# Reading a nanobody interface with a YdeI/OmpD-associated protein

The target, a bacteriocin-protection protein of the YdeI/OmpD-associated family: MTDKKISTGVVHSVPADLQKALASTPKALAVWEDITPLARNEWLCWIESVKKPETRKLHIKRTRDELIEGKRRPCYWAGCGHR

The starting binder, a nanobody (VHH): EVQLVESGGGLVQPGGSLTLSCAASGFTVSTFFTAWYRQAPGKKRELVAGISSGGRTLYMDSVKGRFTISRDNAKNSVYLQMNSLRAEDTAVYYCAAADVARYYGIIVNIYWGQGTLVTVSS

The predicted pose of the binder on its target:
């Protein structure tokens, strides 16, 4: 029983730092809540795979910014690959 | 032309109830993500509750169990039922709606109402 529910991915739940970024950014939240669980899991994997805190912050910021632009999945090209 | 009009704010005693309404025109409310945000004096605007195009609801911790968001597609409106109101719920409440259409390259737009004041007097 959760006190609040920003939608999860297939494998990953939404970590607190991403939840705060989405809740504070209505456009990003709207897209996040409309995309599929698989798409959310791709964003979450990209964020969770990073070990350095500063890089994690950048990935969260980029997730928010790309969702604002209406992008529903992370880009696999050069700058946004997910392995 | 997209418009959102909030109503139902007012002065209420702690423990009381209010129903906020958000009447939408210029779009079909069931195709958008709709949310209530609030802004107390001196504070940043914060998410209260949301309802997705598919009807799934979400609530922030501070209001879960006390507030209920709902949508009436026939009236093209979204509601926020607020029960067990507390002084900290005092804020201007804004309805927001976002078009999340799945067209490649389309930028998501968000629309805001002008807000309705809720005052919970101690």
């Amino acid at each position: 029983m959760t006190d609040k529910k920003i939608s999860t991915g297939v494998v990953h739940s939404v970590p607190a730092d991403l939840q705060k970024a989405l809740a504070s950014t209505p456009k990003a939240l709207a897209v996040w809540e409309d995309i599929t669980p698989l798409a959310r899991n791709e964003w979450l994997c990209w964020i969770e795979s990073v070990k350095k805190p500063e890089t994690r912050k950048l990935h969260i910021k980029r997730t928010r910014d790309e969702l604002i632009e209406g992008k529903r999945r992370p880009c696999y090209w050069a700058g946004c690959g997910h392995r | 032309e997209v418009q959102l009009v909030e109503s139902g704010g007012g002065l209420v005693q702690p423990g009381g109830s209010l129903t906020l309404s958000c009447a939408a025109s210029g779009f079909t409310v069931s195709t958008f993500f709709t949310a209530w945000y609030r802004q107390a004096p001196g504070k940043k605007r914060e998410l209260v509750a949301g309802i997705s195009s598919g009807g799934r609801t979400l609530y922030m911790d501070s209001v879960k169990g006390r507030f209920t968001i709902s949508r009436d597609n026939a009236k093209n409106s979204v509601y926020l039922q607020m029960n067990s109101l507390r002084a900290e719920d005092t804020a201007v409440y804004y309805c927001a709606a976002a078009d999340v259409a799945r067209y490649y390259g389309i930028i998501v737009n968000i629309y805001w109402g002008q807000g309705t004041l809720v005052t919970v007097s101690s």

The site centers on a largely helical stretch of the target from Ala23 to Asp34, where nonpolar Pro26, Leu29, Ala30 and Val31 lie beside acidic Glu33 and Asp34. It also takes in the target's Asp3 to Ser7 loop and the helix end and loop from Leu67 to Arg72. The nanobody meets this surface with both its CDR loops and its framework.

All structures and binding outcomes here are computed, and none is measured. Residues are numbered sequentially along each chain, without an antibody numbering scheme. Each variant is compared with the template, meaning the best design so far, and every replacement is in the binder.

## 1. Ala98Leu, Val100Ile and Ile107Leu

What happens when three aliphatic side chains in CDR3 change size or shape?

Prediction: The variant is computed to be strongly unfavorable. In the template, Val100 rests against target Ala30, Val31 and Asp34, while binder Ala98 and Ile107 only graze the surface. The variant has no reliable pose. Extra bulk near the helix may be responsible, but the replacements cannot be separated.

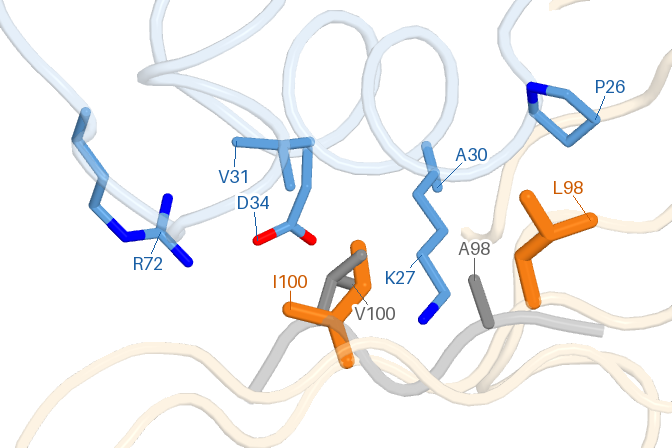
Val100Ile and Ala98Leu near target Ala30, Val31 and Asp34, with old side chains gray, new ones orange and target residues blue. These views use one predicted model apiece and draw its polar contacts as dashes; the discussion ignores those that don't recur across predictions.

## 2. Phe33Lys and Arg102Trp

Suppose CDR1 trades a ring for a charge and CDR3 does the opposite. What follows?

Prediction: This pair is computed to be highly unfavorable. Binder Phe33 covers target Leu29, Ala30 and Glu33, and binder Arg102 sits near the like-charged target Arg72. No dependable placement remains afterward. Putting lysine on a mostly nonpolar patch is a plausible cost, though the tryptophan may contribute.

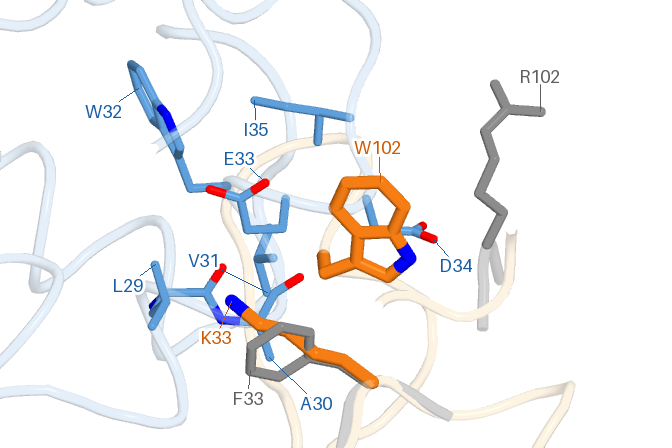
Phe33Lys and Arg102Trp overlaid on the template's pose, beside target Leu29 through Ile35.

## 3. Phe33Ile, Arg56Tyr and Ile106Asn

How does the binder respond to one replacement in each CDR?

Prediction: The combination is computed to be very unfavorable. It removes both the Phe33 ring and Arg56, which forms a salt bridge with target Glu33 and a hydrogen bond with target Ser7. Binder Ile106 makes little contact, so the first two are likelier causes, but the new pose is too uncertain to tell.

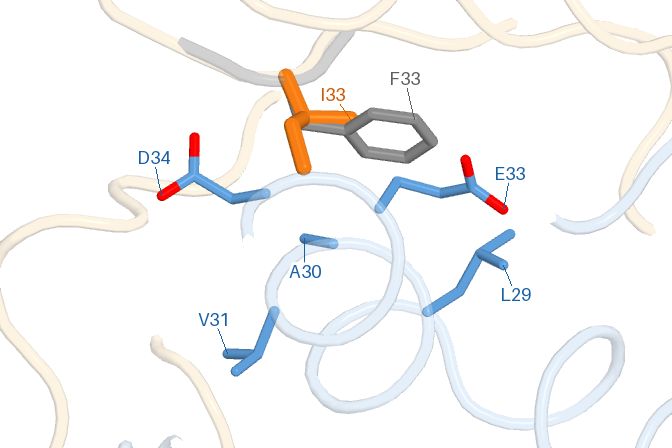
Phe33Ile on the template's pose, with target Leu29, Ala30 and Glu33.

## 4. Leu58Arg

What does a positive charge do at this CDR2 position?

Prediction: Arginine is computed to be strongly unfavorable. Leu58 lies against target Lys5 and Glu33. An arginine could in principle pair with the glutamate, but it would also approach the lysine, and the variant finds no convincing pose.

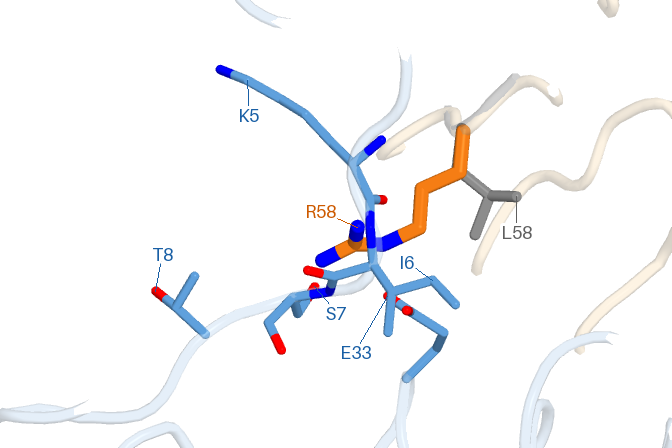
Leu58Arg on the template's pose, near target Lys5, Ser7 and Glu33.

## 5. Leu58Gln

And if the same position is polar but uncharged?

Prediction: Glutamine, too, is computed to be unfavorable by a wide margin. Again the complex is poorly defined, so charge repulsion cannot explain both results. Leucine probably suits the carbon-rich stems of target Lys5 and Glu33 in shape and nonpolar character.

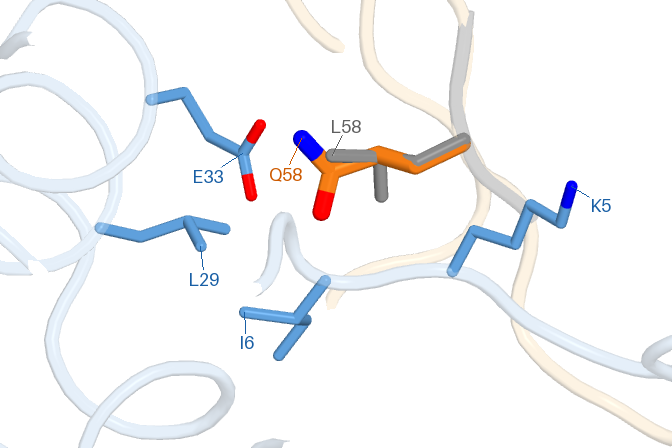
Leu58Gln on the template's pose, near target Lys5, Ile6 and Glu33.

## 6. Ile110Asp

How does an acid fare near the end of CDR3?

Prediction: The replacement is computed to be highly unfavorable. Ile110 leans on target Pro26 and Lys27, whereas the aspartate variant cannot be placed reliably. Despite the nearby lysine, this spot appears to call for nonpolar packing more than an opposite charge.

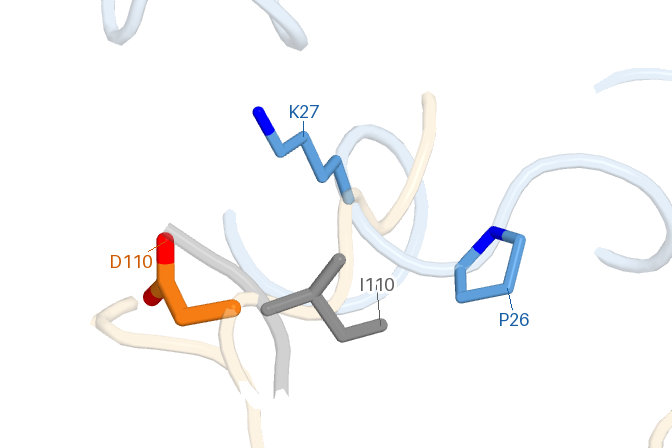
Ile110Asp on the template's pose, with target Pro26 and Lys27.

## 7. Phe33Met and Val100Ile

What comes of two hydrophobic exchanges, in CDR1 and CDR3?

Prediction: Together they are computed to be unfavorable. Both original residues press on the target helix around Ala30, and the variant's pose is uncertain. Hydrophobicity alone seems insufficient here, although either replacement could be the poorer fit.

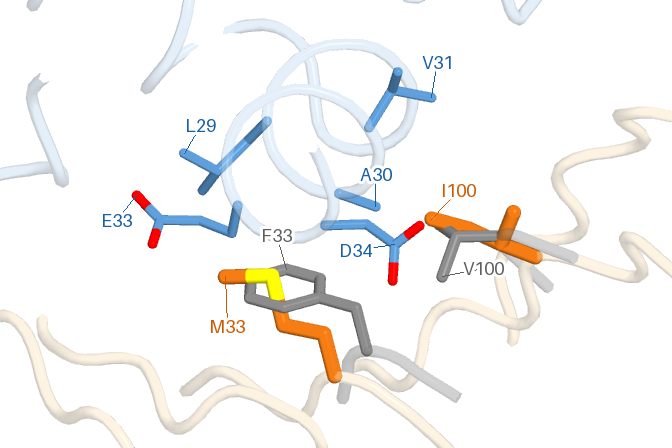
Val100Ile and Phe33Met beside target Leu29, Ala30, Val31, Glu33 and Asp34.

## 8. Leu58Tyr and Ala101Gln

What about an aromatic ring in CDR2 with an amide in CDR3?

Prediction: The variant is computed to be very unfavorable. Binder Ala101 only brushes target Arg72, while binder Leu58 is seated on target Lys5 and Glu33. No trustworthy pose emerges. Variants 4 and 5 cast suspicion on losing the leucine, without clearing Ala101Gln.

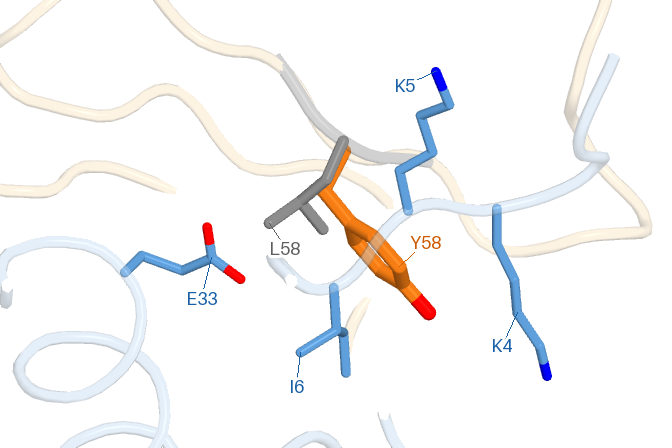
Leu58Tyr on the template's pose, near target Lys4, Lys5, Ile6 and Glu33.

## 9. Ile110Thr

How does a smaller, still branched side chain compare in CDR3?

Prediction: Threonine is computed to be unfavorable, though less so than aspartate. Its contacts cannot be read with confidence. It keeps isoleucine's branching but offers target Pro26 and Lys27 less hydrocarbon, which fits a preference for nonpolar packing.

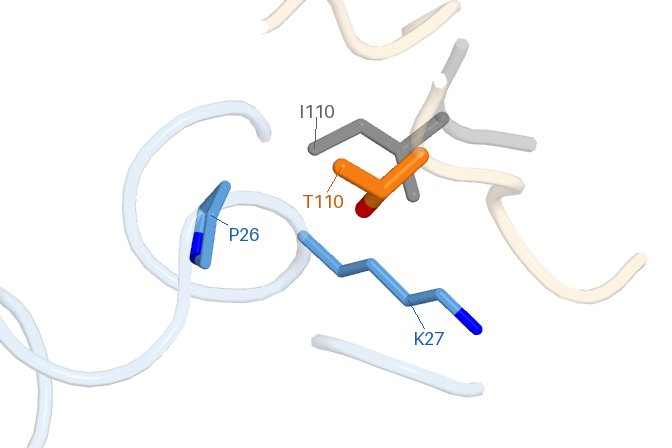
Ile110Thr next to target Pro26 and Lys27.

## 10. Ser53Arg

What happens when a short CDR2 residue becomes long and basic?

Prediction: This replacement is computed to be favorable. Ser53 scarcely reaches target Asp34, whereas arginine forms a salt bridge with it, which apparently outweighs approaching target Arg72. Elsewhere, binder Ile106 gains a backbone hydrogen bond with target Glu69, and binder Val108 settles against target Lys27. This variant succeeds the starting design as the template.

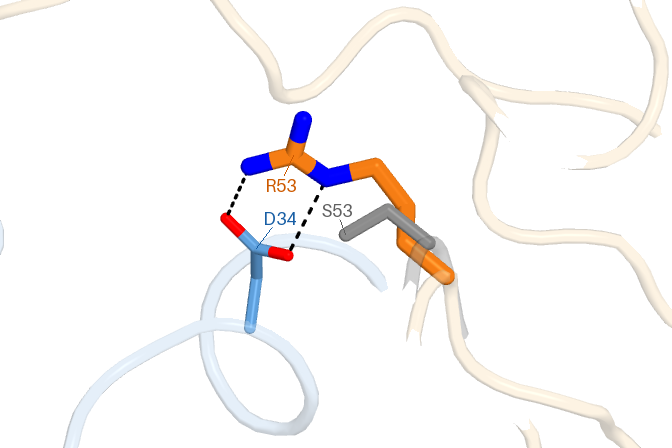
Ser53Arg with target Asp34.

## 11. Arg53Ser and Arg102Gly

What if serine returns to CDR2 while CDR3 takes a glycine?

Prediction: The pair is computed to be strongly unfavorable. Serine cannot keep the salt bridge to target Asp34, and no reliable pose remains. The drop exceeds the earlier gain, suggesting that Arg102Gly also costs something. Since Arg102 only skims target Arg72, that cost may come from a more flexible loop.

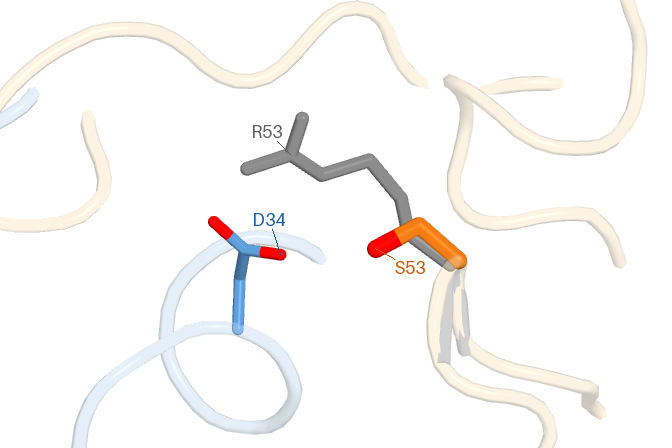
Arg53Ser on the template's pose, with target Asp34.

## 12. Phe33Met and Tyr103Asp

How do methionine and aspartate serve in place of rings in CDR1 and CDR3?

Prediction: They are computed to be highly unfavorable. Binder Phe33 covers target Leu29, Ala30 and Glu33, while binder Tyr103 hardly meets target Gly70. The variant has no well-defined placement. Every variant lacking Phe33 has fared poorly, though always with other replacements present.

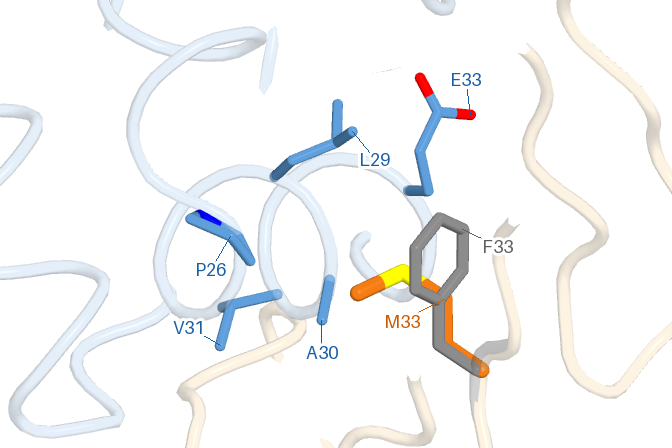
Phe33Met on the template's pose, near target Leu29, Ala30 and Glu33.

## 13. Tyr104Glu and Ile106Lys

What is the effect of adding opposite charges to CDR3?

Prediction: The effect is computed to be favorable. Position 104 gives up packing against target Lys71 and His82, position 106 loses its backbone bond to target Glu69, and both new residues make only glancing contact. Binder Val100 and Gly105 also lose backbone bonds.

Meanwhile, binder Tyr103 gains packing against target Val31 and Gly70 and a hydrogen bond to target Arg72. This may compensate, but the contacts give no clear explanation. Both replacements enter the template.

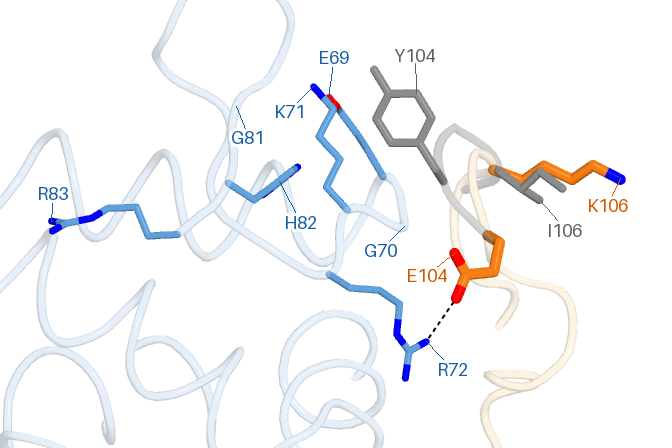
Tyr104Glu and Ile106Lys near target Glu69, Gly70, Lys71, Arg72 and His82.

## 14. Glu104Tyr, Lys106Arg and Ile107Lys

Where does a more basic CDR3, with its tyrosine restored, stand?

Prediction: It is computed to be about neutral. Lys107 rests on target Glu69, which isoleucine only grazed, while binder Tyr104 and Arg106 stay peripheral. Binder Tyr103 loses its recently gained contacts. Gains and losses may cancel, and the template is unchanged.

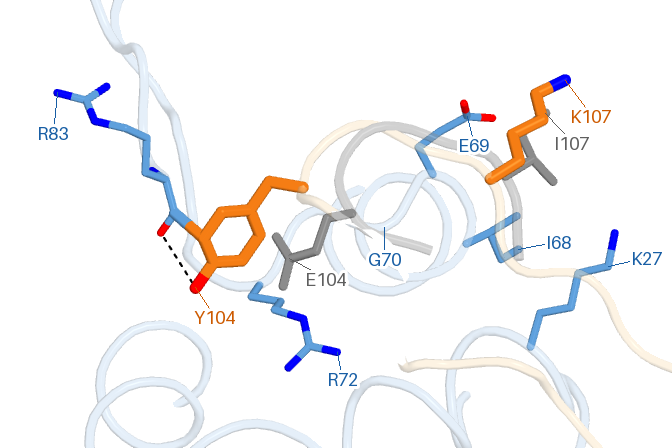
Ile107Lys and Glu104Tyr near target Glu69, Gly70, Arg72 and Arg83.

## 15. Asp99Glu, Gly105Ser and Ile107Lys

How does that same lysine do with different CDR3 partners?

Prediction: This set is computed to be favorable. Lys107 lies against target Glu69 and now shares a backbone hydrogen bond with it, and binder Val108 gains packing against target Ile68. Binder Glu99 has no lasting contact, Ser105 has only faint ones, and Tyr103 again loses its contacts.

A closer fit at the acidic helix end may help, but no single replacement can take the credit. All three are carried into the template.

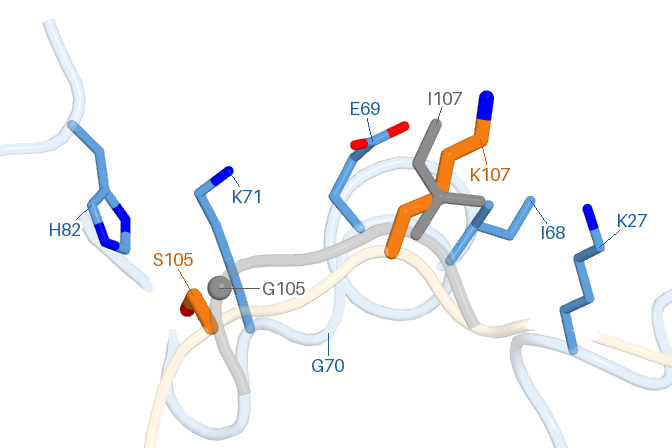
Ile107Lys and Gly105Ser beside target Ile68, Glu69, Gly70 and Lys71.

## 16. Ser105Gly

What does restoring only the CDR3 glycine do?

Prediction: It is computed to make little difference. Serine only brushes the target, whereas glycine forms a backbone hydrogen bond with target Gly70, and binder Glu104 engages target Lys71 and Arg72. The backbone bond from binder Lys107 to target Glu69 disappears, so neither it nor the serine seems essential. The template keeps Ser105.

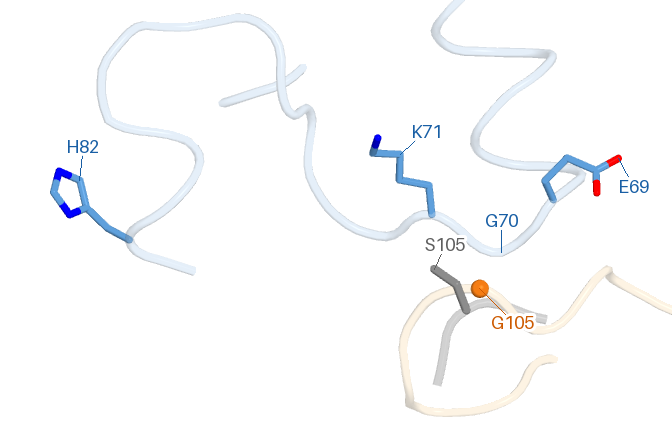
Ser105Gly with target Glu69, Gly70, Lys71 and His82.

## 17. Tyr59Ser and Ser105Tyr

What if CDR2 and CDR3 exchange a tyrosine and a serine?

Prediction: The exchange is computed to be roughly neutral. Position 59 keeps its backbone bond to target Lys4, and serine adds packing and a hydrogen bond with target Asp3. Binder Tyr105 finds no steady partner, and binder Lys107 loses its backbone bond. Position 105 appears tolerant, and the template stands.

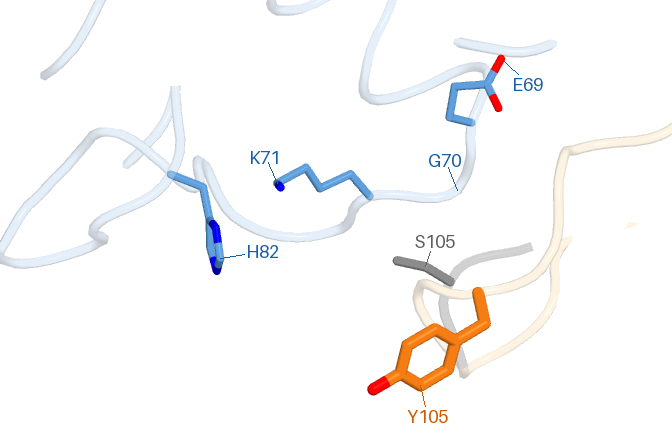
Ser105Tyr with target Glu69, Gly70, Lys71 and His82.

## 18. Ala101Glu

How does a negative charge compare with alanine in CDR3?

Prediction: The two are computed to be about equivalent. Either residue hydrogen-bonds to target Arg72 through its backbone, which may be why the side chain matters little. Glutamate forms no salt bridge, and some added packing elsewhere brings no clear gain. The template retains alanine.

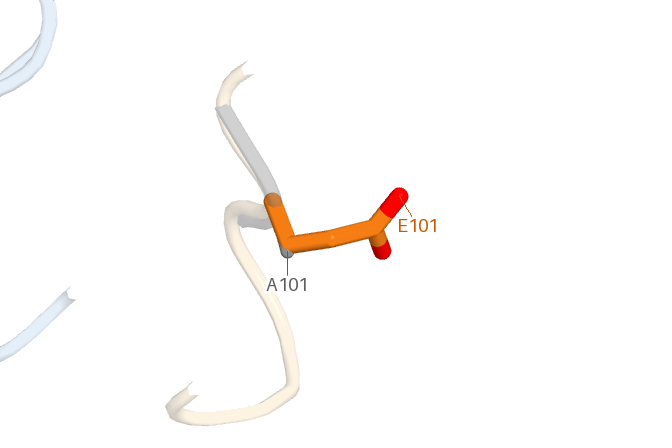
Ala101Glu, with no target residue near enough to be drawn.

## 19. Lys107Asn, Val108Gln and Ile110Trp

What results from two amides and a large ring late in CDR3?

Prediction: The variant is computed to be strongly unfavorable. Asn107 loses hold of target Glu69, and Gln108 keeps contact with target Lys27 but loses the packing and backbone bond with target Ile68. Trp110 still covers target Pro26 and Lys27, yet the binder's pose shifts. Added bulk, added polarity or both may pull the loop off the helix end.

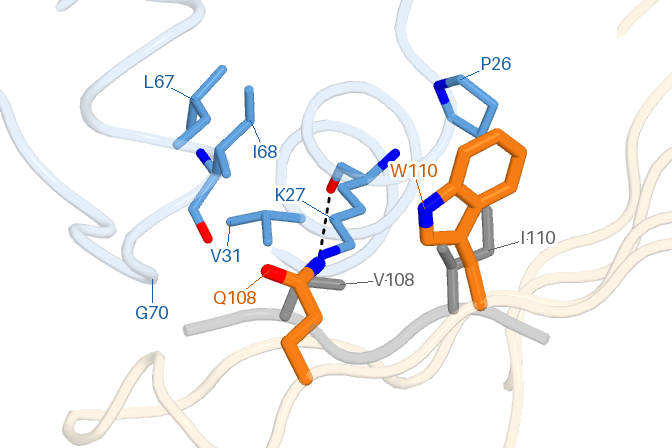
Val108Gln and Ile110Trp near target Pro26, Lys27, Val31 and Ile68.

## The resulting design and the target's preferences

The best design overall is variant 15: EVQLVESGGGLVQPGGSLTLSCAASGFTVSTFFTAWYRQAPGKKRELVAGISRGGRTLYMDSVKGRFTISRDNAKNSVYLQMNSLRAEDTAVYYCAAAEVARYESKKVNIYWGQGTLVTVSS

It carries Ser53Arg, Asp99Glu, Tyr104Glu, Gly105Ser, Ile106Lys and Ile107Lys. It is computed to be far more favorable than the start, with moderate confidence in its predicted interface.

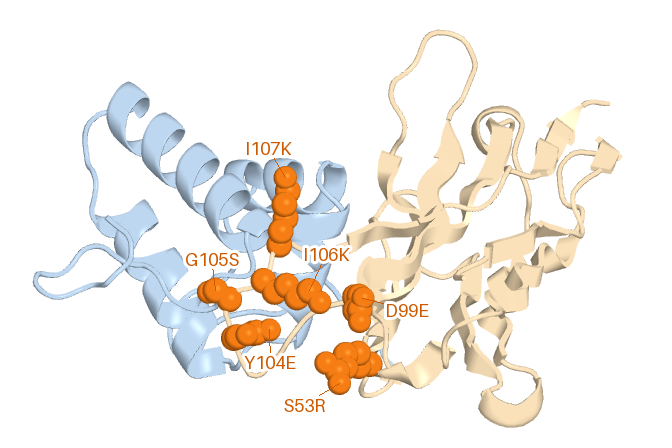
The whole final complex, with the target pale blue, the binder pale orange and side chains that differ from the start as orange spheres.

The predictions favor closely fitted nonpolar side chains along the target's central helix: binder Phe33 over Leu29 and Ala30, binder Val100 over Ala30 and Val31, binder Leu58 against Glu33, and binder Ile110 over Pro26 and Lys27. The evidence is direct for positions 58 and 110, and rests on combined replacements for 33 and 100. Framework Tyr37, Leu47 and Trp112 extend this surface but are untested.

Beside that core, the predictions favor basic side chains facing the target's acids. Binder Arg53 and Arg102 pair with Asp34, binder Arg56 pairs with Glu33, and binder Lys107 lies along Glu69, although only Arg53 is shown to help on its own. Binder residues 106 to 108 hold target Ile68 and Glu69 through backbone hydrogen bonds, while binder positions 104 and 105 appear to allow variety.

The predictions argue against polar or charged residues at binder positions 58 and 110 and, less directly, against removing the Phe33 ring, giving up the interface arginines or enlarging the side chains at 98, 100, 108 and 110.